# Substitutions in a minibinder against cbb3-type cytochrome c oxidase subunit III

The target is cbb3-type cytochrome c oxidase subunit III from Sphingobacteriaceae.

Target sequence: MRKNLIAVLGVSVTYALAVYSCQPNVSIETAQYAVNGQKLYGVHCQNCHGAKGEGLGMLYPPLTDTAYLATNRAALACIVKNGLEGPVIVDGKTYEGAMPGIPQLSAVEIAYILTYVTTRFGNSTNTYSQDEVKEALEQCQ

Starting binder: WRIIIIIIILKKIYEKKRRRNRRRFQRELQRNARFFSPQQRQEIQQYFEELDLQQEQRFEELLLRR

Here is the predicted structure of the unmutated complex.
Amino acid sequence: MRKNLIAVLGVSVTYALAVYSCQPNVSIETAQYAVNGQKLYGVHCQNCHGAKGEGLGMLYPPLTDTAYLATNRAALACIVKNGLEGPVIVDGKTYEGAMPGIPQLSAVEIAYILTYVTTRFGNSTNTYSQDEVKEALEQCQ
Amino acid sequence: WRIIIIIIILKKIYEKKRRRNRRRFQRELQRNARFFSPQQRQEIQQYFEELDLQQEQRFEELLLRR
Repeated sequence: MRKNLIAVLGVSVTYALAVYSCQPNVSIETAQYAVNGQKLYGVHCQNCHGAKGEGLGMLYPPLTDTAYLATNRAALACIVKNGLEGPVIVDGKTYEGAMPGIPQLSAVEIAYILTYVTTRFGNSTNTYSQDEVKEALEQCQ
Repeated sequence: WRIIIIIIILKKIYEKKRRRNRRRFQRELQRNARFFSPQQRQEIQQYFEELDLQQEQRFEELLLRR
């Protein structure tokens, strides 16, 4: 009886999460950030990560690993600004190459890029705000 | 066949919420229209449409999973 109750509860929670996560509940602010971010993504990110965030084999990881984006949300700004050295596990694969940083990007430009990446390739429906970027960049190590 | 009925009910709930979200977004865009050029409005609308399509595809994948 308890096994069946736990299984029913687990399935119900999974369906509820699926229904909520499948709604494009974005604000105009988020959309504006993301449209600006798409343009900056084209200039700074797309050559390595692809137009659909698909990456390139074992050389450049995909940006479509929604769990990675959610779990590491606070680190994303530092990764864009300062870069990332491997190894990193994305989509179940280990990537050992270095990603160069783009230190010339302002906090607002990073906010635009990360809003685009997290909403278009990830599961976020929220703006990655300028304040969130500034706070994250103060904690880069 | 009970699984099929559950799927139909979930699809109806999803489509109702999807229409609500679309109407909300359209109202918000129209309310803020003076702040955007016609090109910017088109870009913002296209972004929403791409997200809407992507989320529908994710929803369909989740419904078909075991």

Every structure here is a model, and every verdict on binding is a prediction computed from the modelled interface, not a measurement.

## 1. F48L

Binder F48, in helix 2, rests against target P24. With leucine there, the mutant ranks below the starting design and is dropped. It has no reliable pose, so we can only infer that leucine covers the proline less well than a flat aromatic ring does.

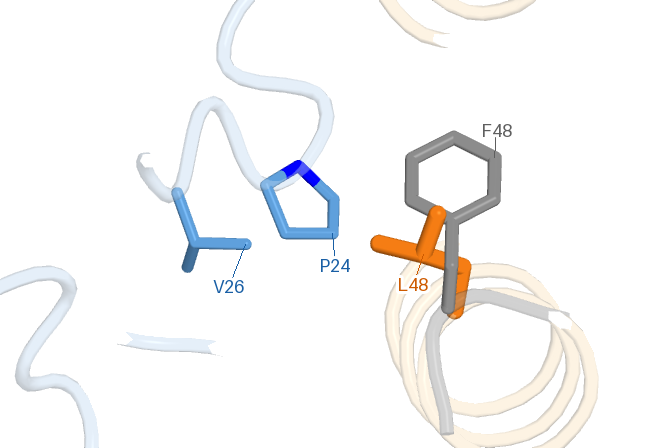
F48L near target P24 and V26, with the old side chain gray, the new one orange and target residues blue. The close-ups each come from a single predicted structure, whose polar contacts are dashed; a bond that most other predictions lack is treated as absent in the text.

## 2. K17R

In helix 1, binder K17 lies against target Q23. Arginine leaves the ranking about level and is not kept. It packs against and hydrogen-bonds to target Y20 and Q23, and binder Q55 also reaches Q23, but these additions bring no evident benefit.

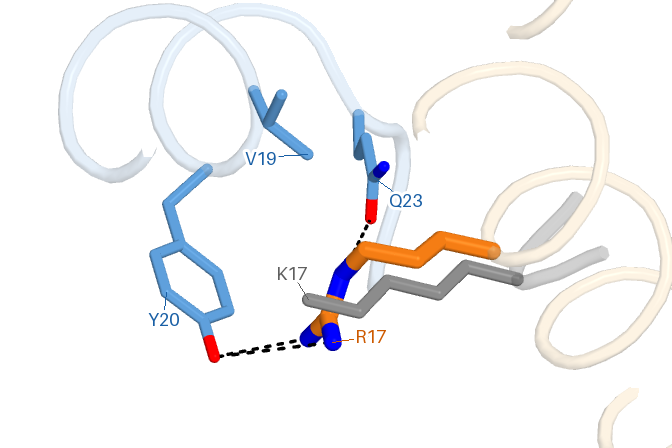
K17R with target V19, Y20 and Q23.

## 3. E28V

Binder E28, in helix 1, touches target I28 and hydrogen-bonds to its backbone. The modelled interaction gets weaker with valine, and glutamate stays. No dependable pose emerges. Valine's side chain cannot hydrogen-bond and suits helices less well, and either could matter.

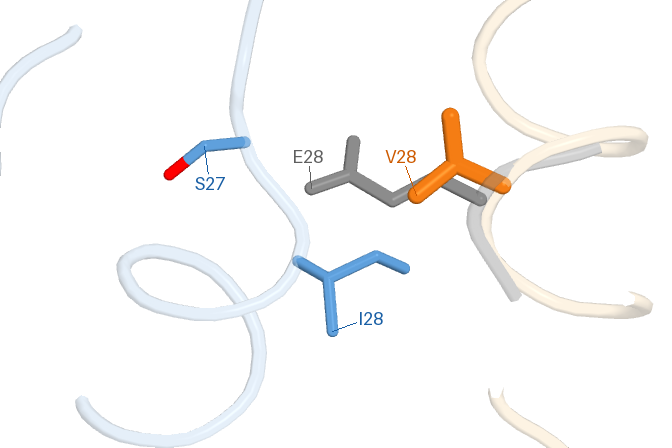
E28V beside target S27 and I28.

## 4. E50R

Binder E50, in helix 2, forms a salt bridge with target R120. The arginine mutant ranks lower and is set aside. Its placement is uncertain, but the charge reversal plausibly turns attraction into repulsion.

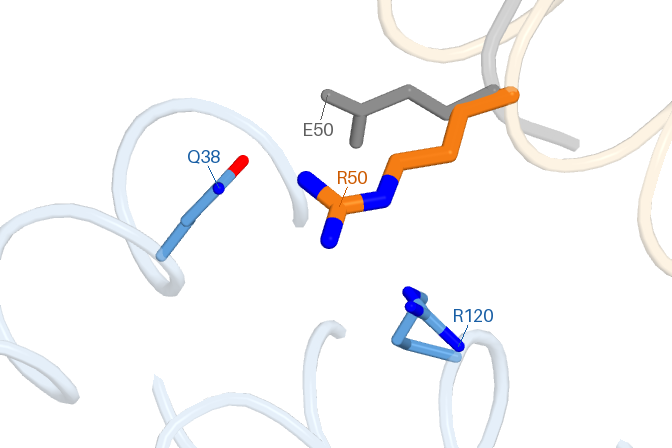
E50R with target Q38 and R120.

## 5. F25Y

This substitution adds a hydroxyl to binder F25, whose ring extends from helix 1 onto target I28 and A31. The mutant falls below the starting design and is discarded. The model cannot place it with confidence; perhaps the hydroxyl is costly to bury against these nonpolar residues.

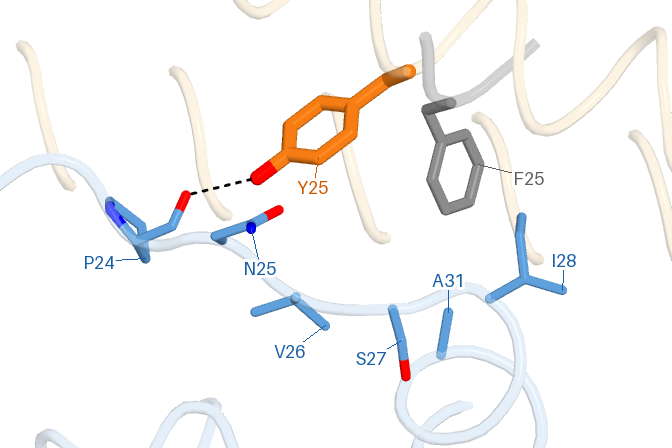
F25Y with target P24, N25, V26, S27, I28 and A31.

## 6. K17A

Binder K17, which contacts target Q23, is shortened to alanine. This mutant ranks higher and becomes the best design so far. Alanine still touches Q23, and binder N21 now does too. A small, helix-favoring residue may let helix 1 settle against the target more easily than lysine or arginine does.

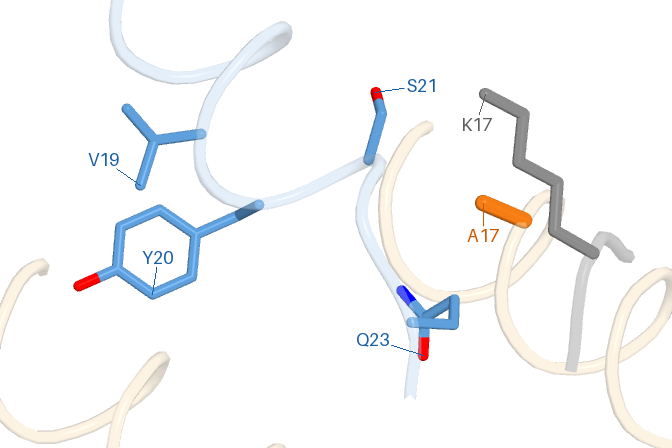
K17A with target V19, Y20, S21 and Q23.

## 7. L10F and L62M

In the best design so far, neither binder L10 (helix 1) nor L62 (helix 2) has a lasting target contact. Replacing both makes little difference to the ranking, and the leucines stay. F10 reaches target Y15, apparently to little effect, while M62 finds no steady partner.

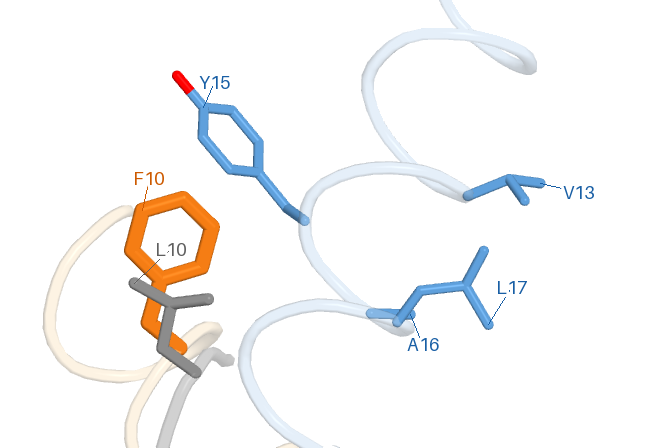
L10F near target V13, Y15, A16 and L17.

## 8. Y47F and Q55R

Both substitutions are in helix 2. Binder Y47 packs against target A31, A34 and V35 and hydrogen-bonds to T119, while binder Q55 touches target P24. The modelled interaction gets stronger, making this the best design so far.

F47 retains target A31 and A34 but loses the hydrogen bond. R55 keeps target P24, adds N123 and hydrogen-bonds to the backbone of T119 and S124. Binder L51 loses its contact with target R120, and binder Q54 a hydrogen bond to it. Arginine's long reach to backbone carbonyls is an appealing explanation, but the substitutions cannot be credited separately.

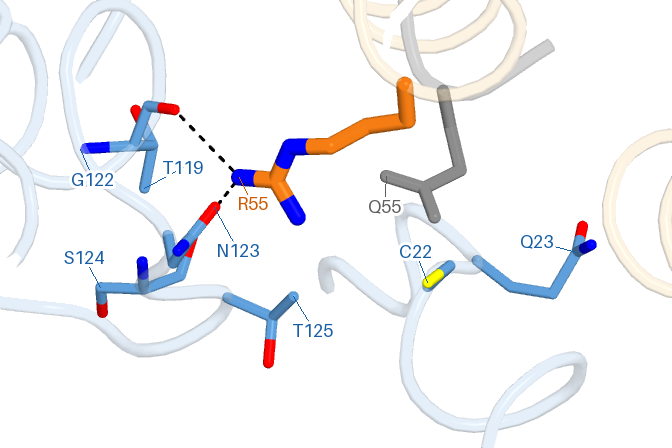
Q55R with target C22, Q23, T119, G122, N123, S124 and T125.

## 9. D52L and R66L

Binder D52, in helix 2, lies against target P24, and the terminal R66 has no stable contact. The double mutant ranks higher and takes over as the best design so far. L52 keeps the P24 contact, L66 has no regular partner, and binder I13 now meets target A16 and V19. Leucine probably suits the nonpolar proline ring better than charged aspartate does, though R66L may also contribute.

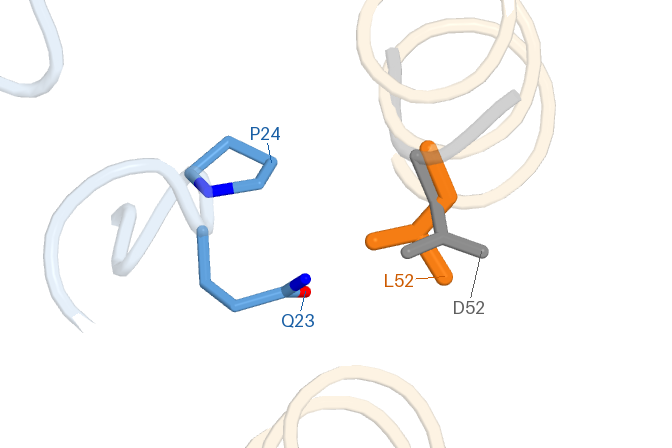
D52L beside target Q23 and P24.

## 10. Y14L and E28V

In helix 1, binder Y14 contacts target V19 and Q23, and binder E28 packs against target I28 and bonds to its backbone. Together these substitutions rank far lower and are dropped.

L14 holds only V19, and V28 touches I28 without the hydrogen bond. Binder F59 gains target A18, but binder I13 loses target A16 and V19, and binder A17 loses target Y20. Helix 1 seems less well seated. Since E28V already ranked lower alone, the share due to Y14L is unclear.

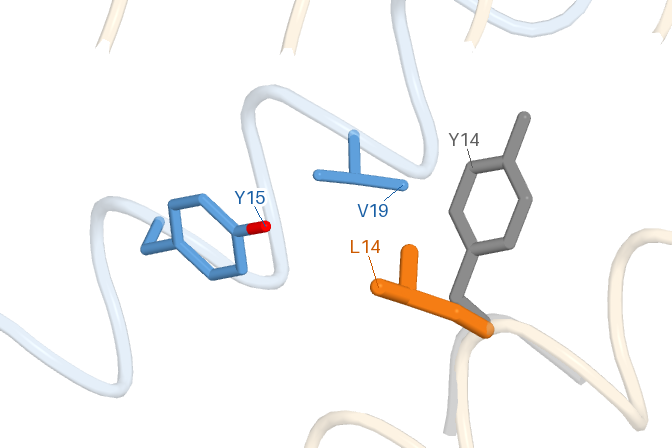
Y14L near target Y15 and V19, with the old binder laid onto the new pose.

## 11. A17L and F47P

Binder A17 sits against target Y20 and Q23, and binder F47 covers target A31, A34 and V35. The modelled interaction gets much weaker, so neither substitution is kept. There is no trustworthy pose to inspect. Proline lacks a backbone NH and probably disrupts helix 2, besides removing the aromatic ring, but A17L may share the blame.

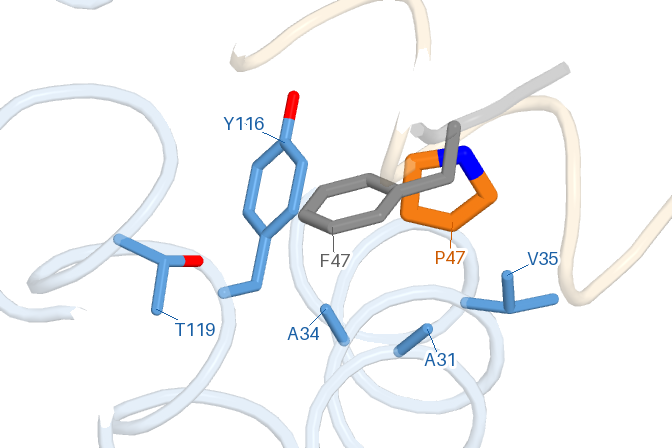
F47P with target A31, A34, V35, Y116 and T119, the mutant laid onto the earlier design's pose.

## 12. K16R

Binder K16, in helix 1, makes no consistent target contact. Arginine ranks about the same and is not adopted. It too has no partner on the target, and it preserves the charge.

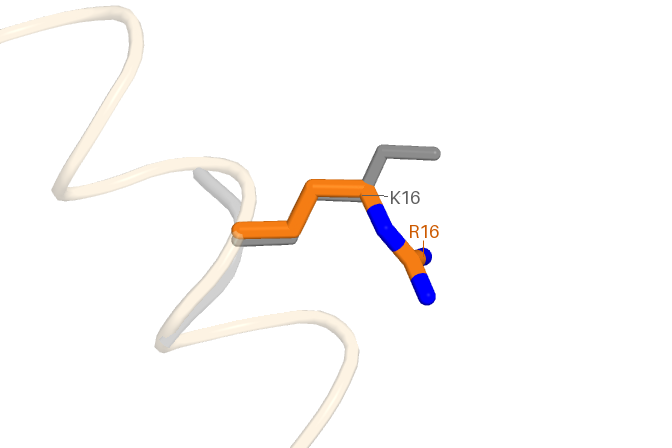
K16R, with no target residue close enough to draw.

## 13. R24L and R55Q

Binder R24, in helix 1, hydrogen-bonds to the backbone of target V26. Binder R55 bonds to the backbone of target T119 and S124 and touches P24 and N123. This mutant ranks far below the best design so far and is discarded.

The pose shifts: L24 has no steady contact, and Q55 keeps only P24. Binder I13 loses target A16 and V19, and binder Y14 also loses V19. The arginines may fix the binder's orientation, though their separate roles are unresolved.

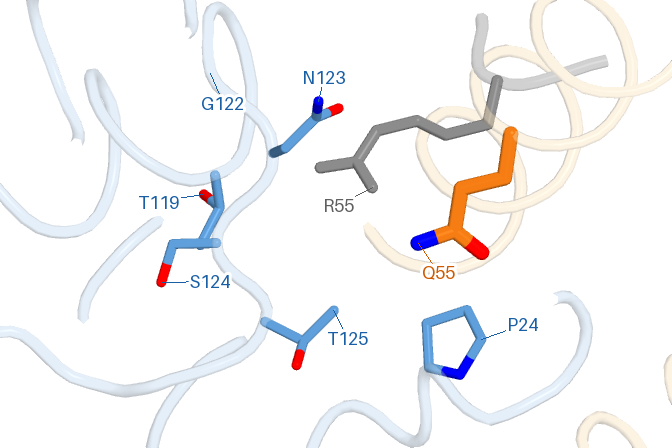
R55Q with target P24, T119, G122, N123, S124 and T125.

## 14. F25W and L29V

On helix 1, binder F25 contacts target V26, I28 and A31, and binder L29 also meets I28. The ranking hardly moves, and the pair is not carried forward.

W25 keeps I28 and A31, V29 only grazes I28, and binder I44 gains both target residues, perhaps compensating. Binder Y14 loses target Q23, and binder E28 loses its backbone hydrogen bond, so that bond is not always essential. Tryptophan's tolerance here suggests that size alone was not tyrosine's problem.

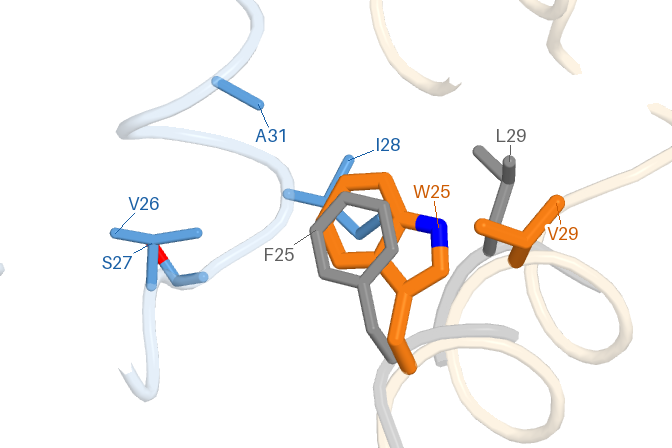
F25W and L29V with target V26, S27, I28 and A31.

## 15. E15N

Binder E15, in helix 1, has no regular partner on the target. With asparagine, the modelled interaction is essentially unchanged, and glutamate stays. N15 makes no lasting contact either, so this charge seems unimportant to the interface.

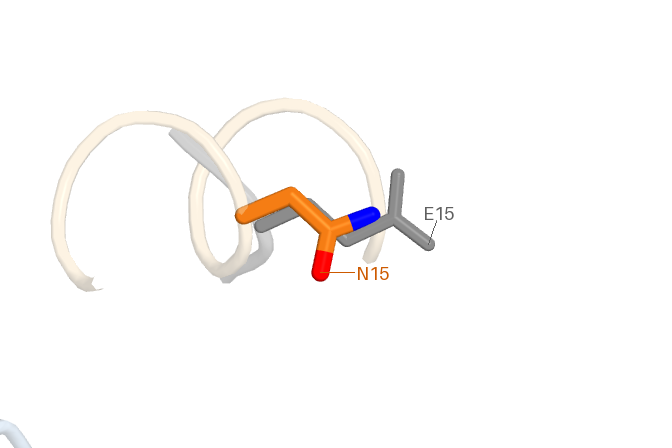
E15N, with no target residue near enough to show.

## 16. A17V and I44L

Binder A17 touches target Y20 and Q23, while binder I44, in helix 2, touches target Q32. The mutant ranks much lower and is set aside.

V17 keeps only Q23, and L44 adds target A31. Binder Y14 and L66 gain target C22 and Y15, respectively. However, binder I13 loses target A16 and V19, and binder N21 loses its hydrogen bond to the target P24 backbone. Branched valine may fit poorly where alanine sat, but I44L could also be responsible.

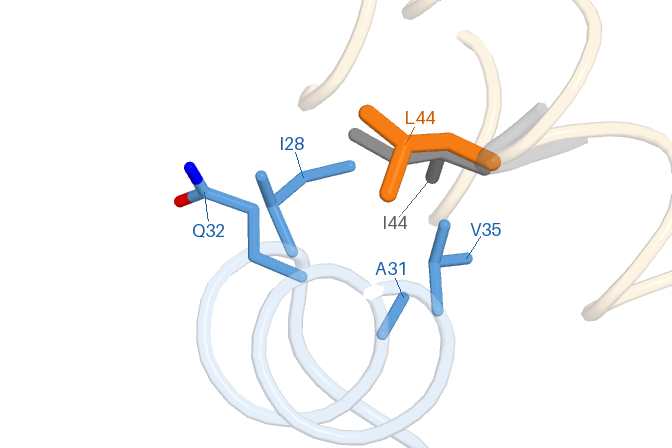
I44L with target I28, A31, Q32 and V35.

## 17. R20Q

Binder R20, in helix 1, leans on target Y20. Glutamine ranks roughly level and is not retained. It only brushes the tyrosine, suggesting that this contact contributes little.

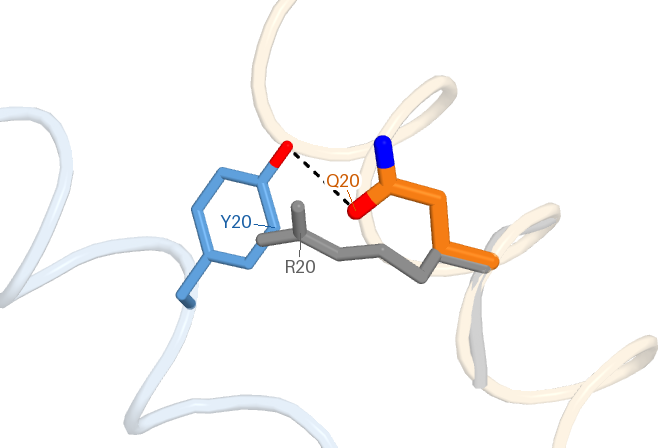
R20Q beside target Y20.

## 18. I44Y and R55K

Binder I44 contacts target Q32, and binder R55 touches target P24 and N123 while bonding to the T119 and S124 backbone. The modelled interaction gets far weaker, and both substitutions are dropped.

Y44 spreads over target A31, Q32 and V35, while binder F36 loses Q32. K55 keeps P24 but hydrogen-bonds only to the target N123 backbone. Binder I13 again loses target A16 and V19. Lysine may be unable to span backbone sites as arginine's broad guanidinium group does, or tyrosine may crowd its neighbors.

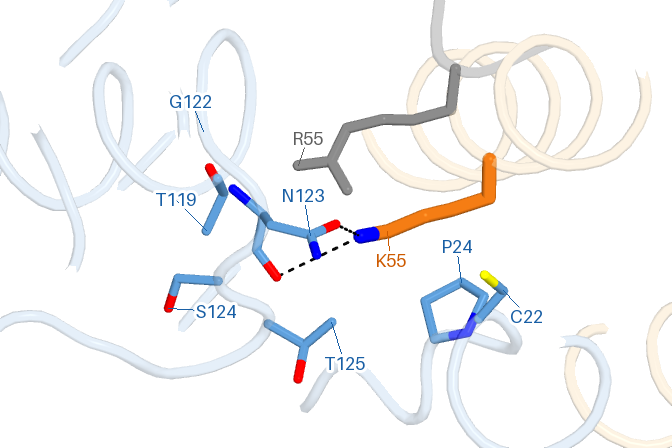
R55K with target C22, P24, T119, G122, N123, S124 and T125.

## The final design

The best design overall is mutant 9, carrying K17A, Y47F, D52L, Q55R and R66L. It ranks far above the starting design, and its interface is predicted with confidence.

Final binder: WRIIIIIIILKKIYEKARRRNRRRFQRELQRNARFFSPQQRQEIQQFFEELLLQREQRFEELLLRL

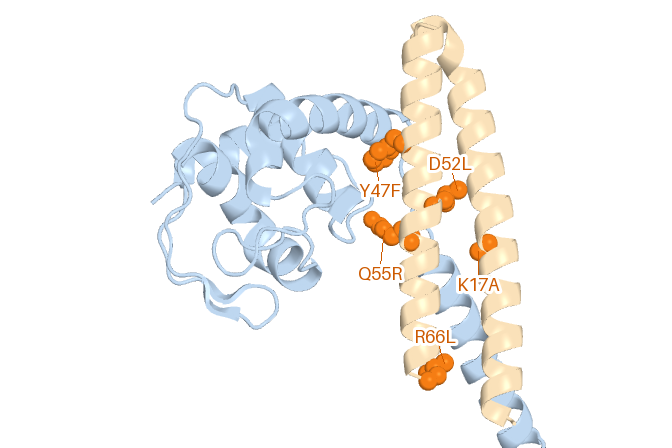
The final complex, with the target pale blue, the binder pale orange and side chains that differ from the start as orange spheres.

## What the predictions favor

The predictions favor nonpolar cover for target P24, V26, I28, A31, A34 and V35. Phenylalanines at binder positions 25, 47 and 48 supply it, along with L29, F36, L51 and L52. Binder I13 and Y14 cover target V19, and a small alanine at binder position 17 suits target Y20 and Q23.

Among polar residues, they favor glutamate at binder position 50, opposite target R120, and at 28, beside target I28. Arginines at binder positions 24 and 55 reach the target backbone at V26 and at T119 and S124, though the evidence for them comes from paired substitutions. The changes tried at binder positions 10, 15, 16, 20 and 62 matter little.

The predictions argue against binder F25Y, E28V, F48L and E50R, each tried alone. Paired results also caution against proline at 47, valine or leucine at 17, and replacing binder Y14, I44 or either of those arginines. Extra contacts at one spot are no guarantee of a higher rank, and every much lower-ranked mutant with a usable pose loses binder I13's hold on target A16 and V19.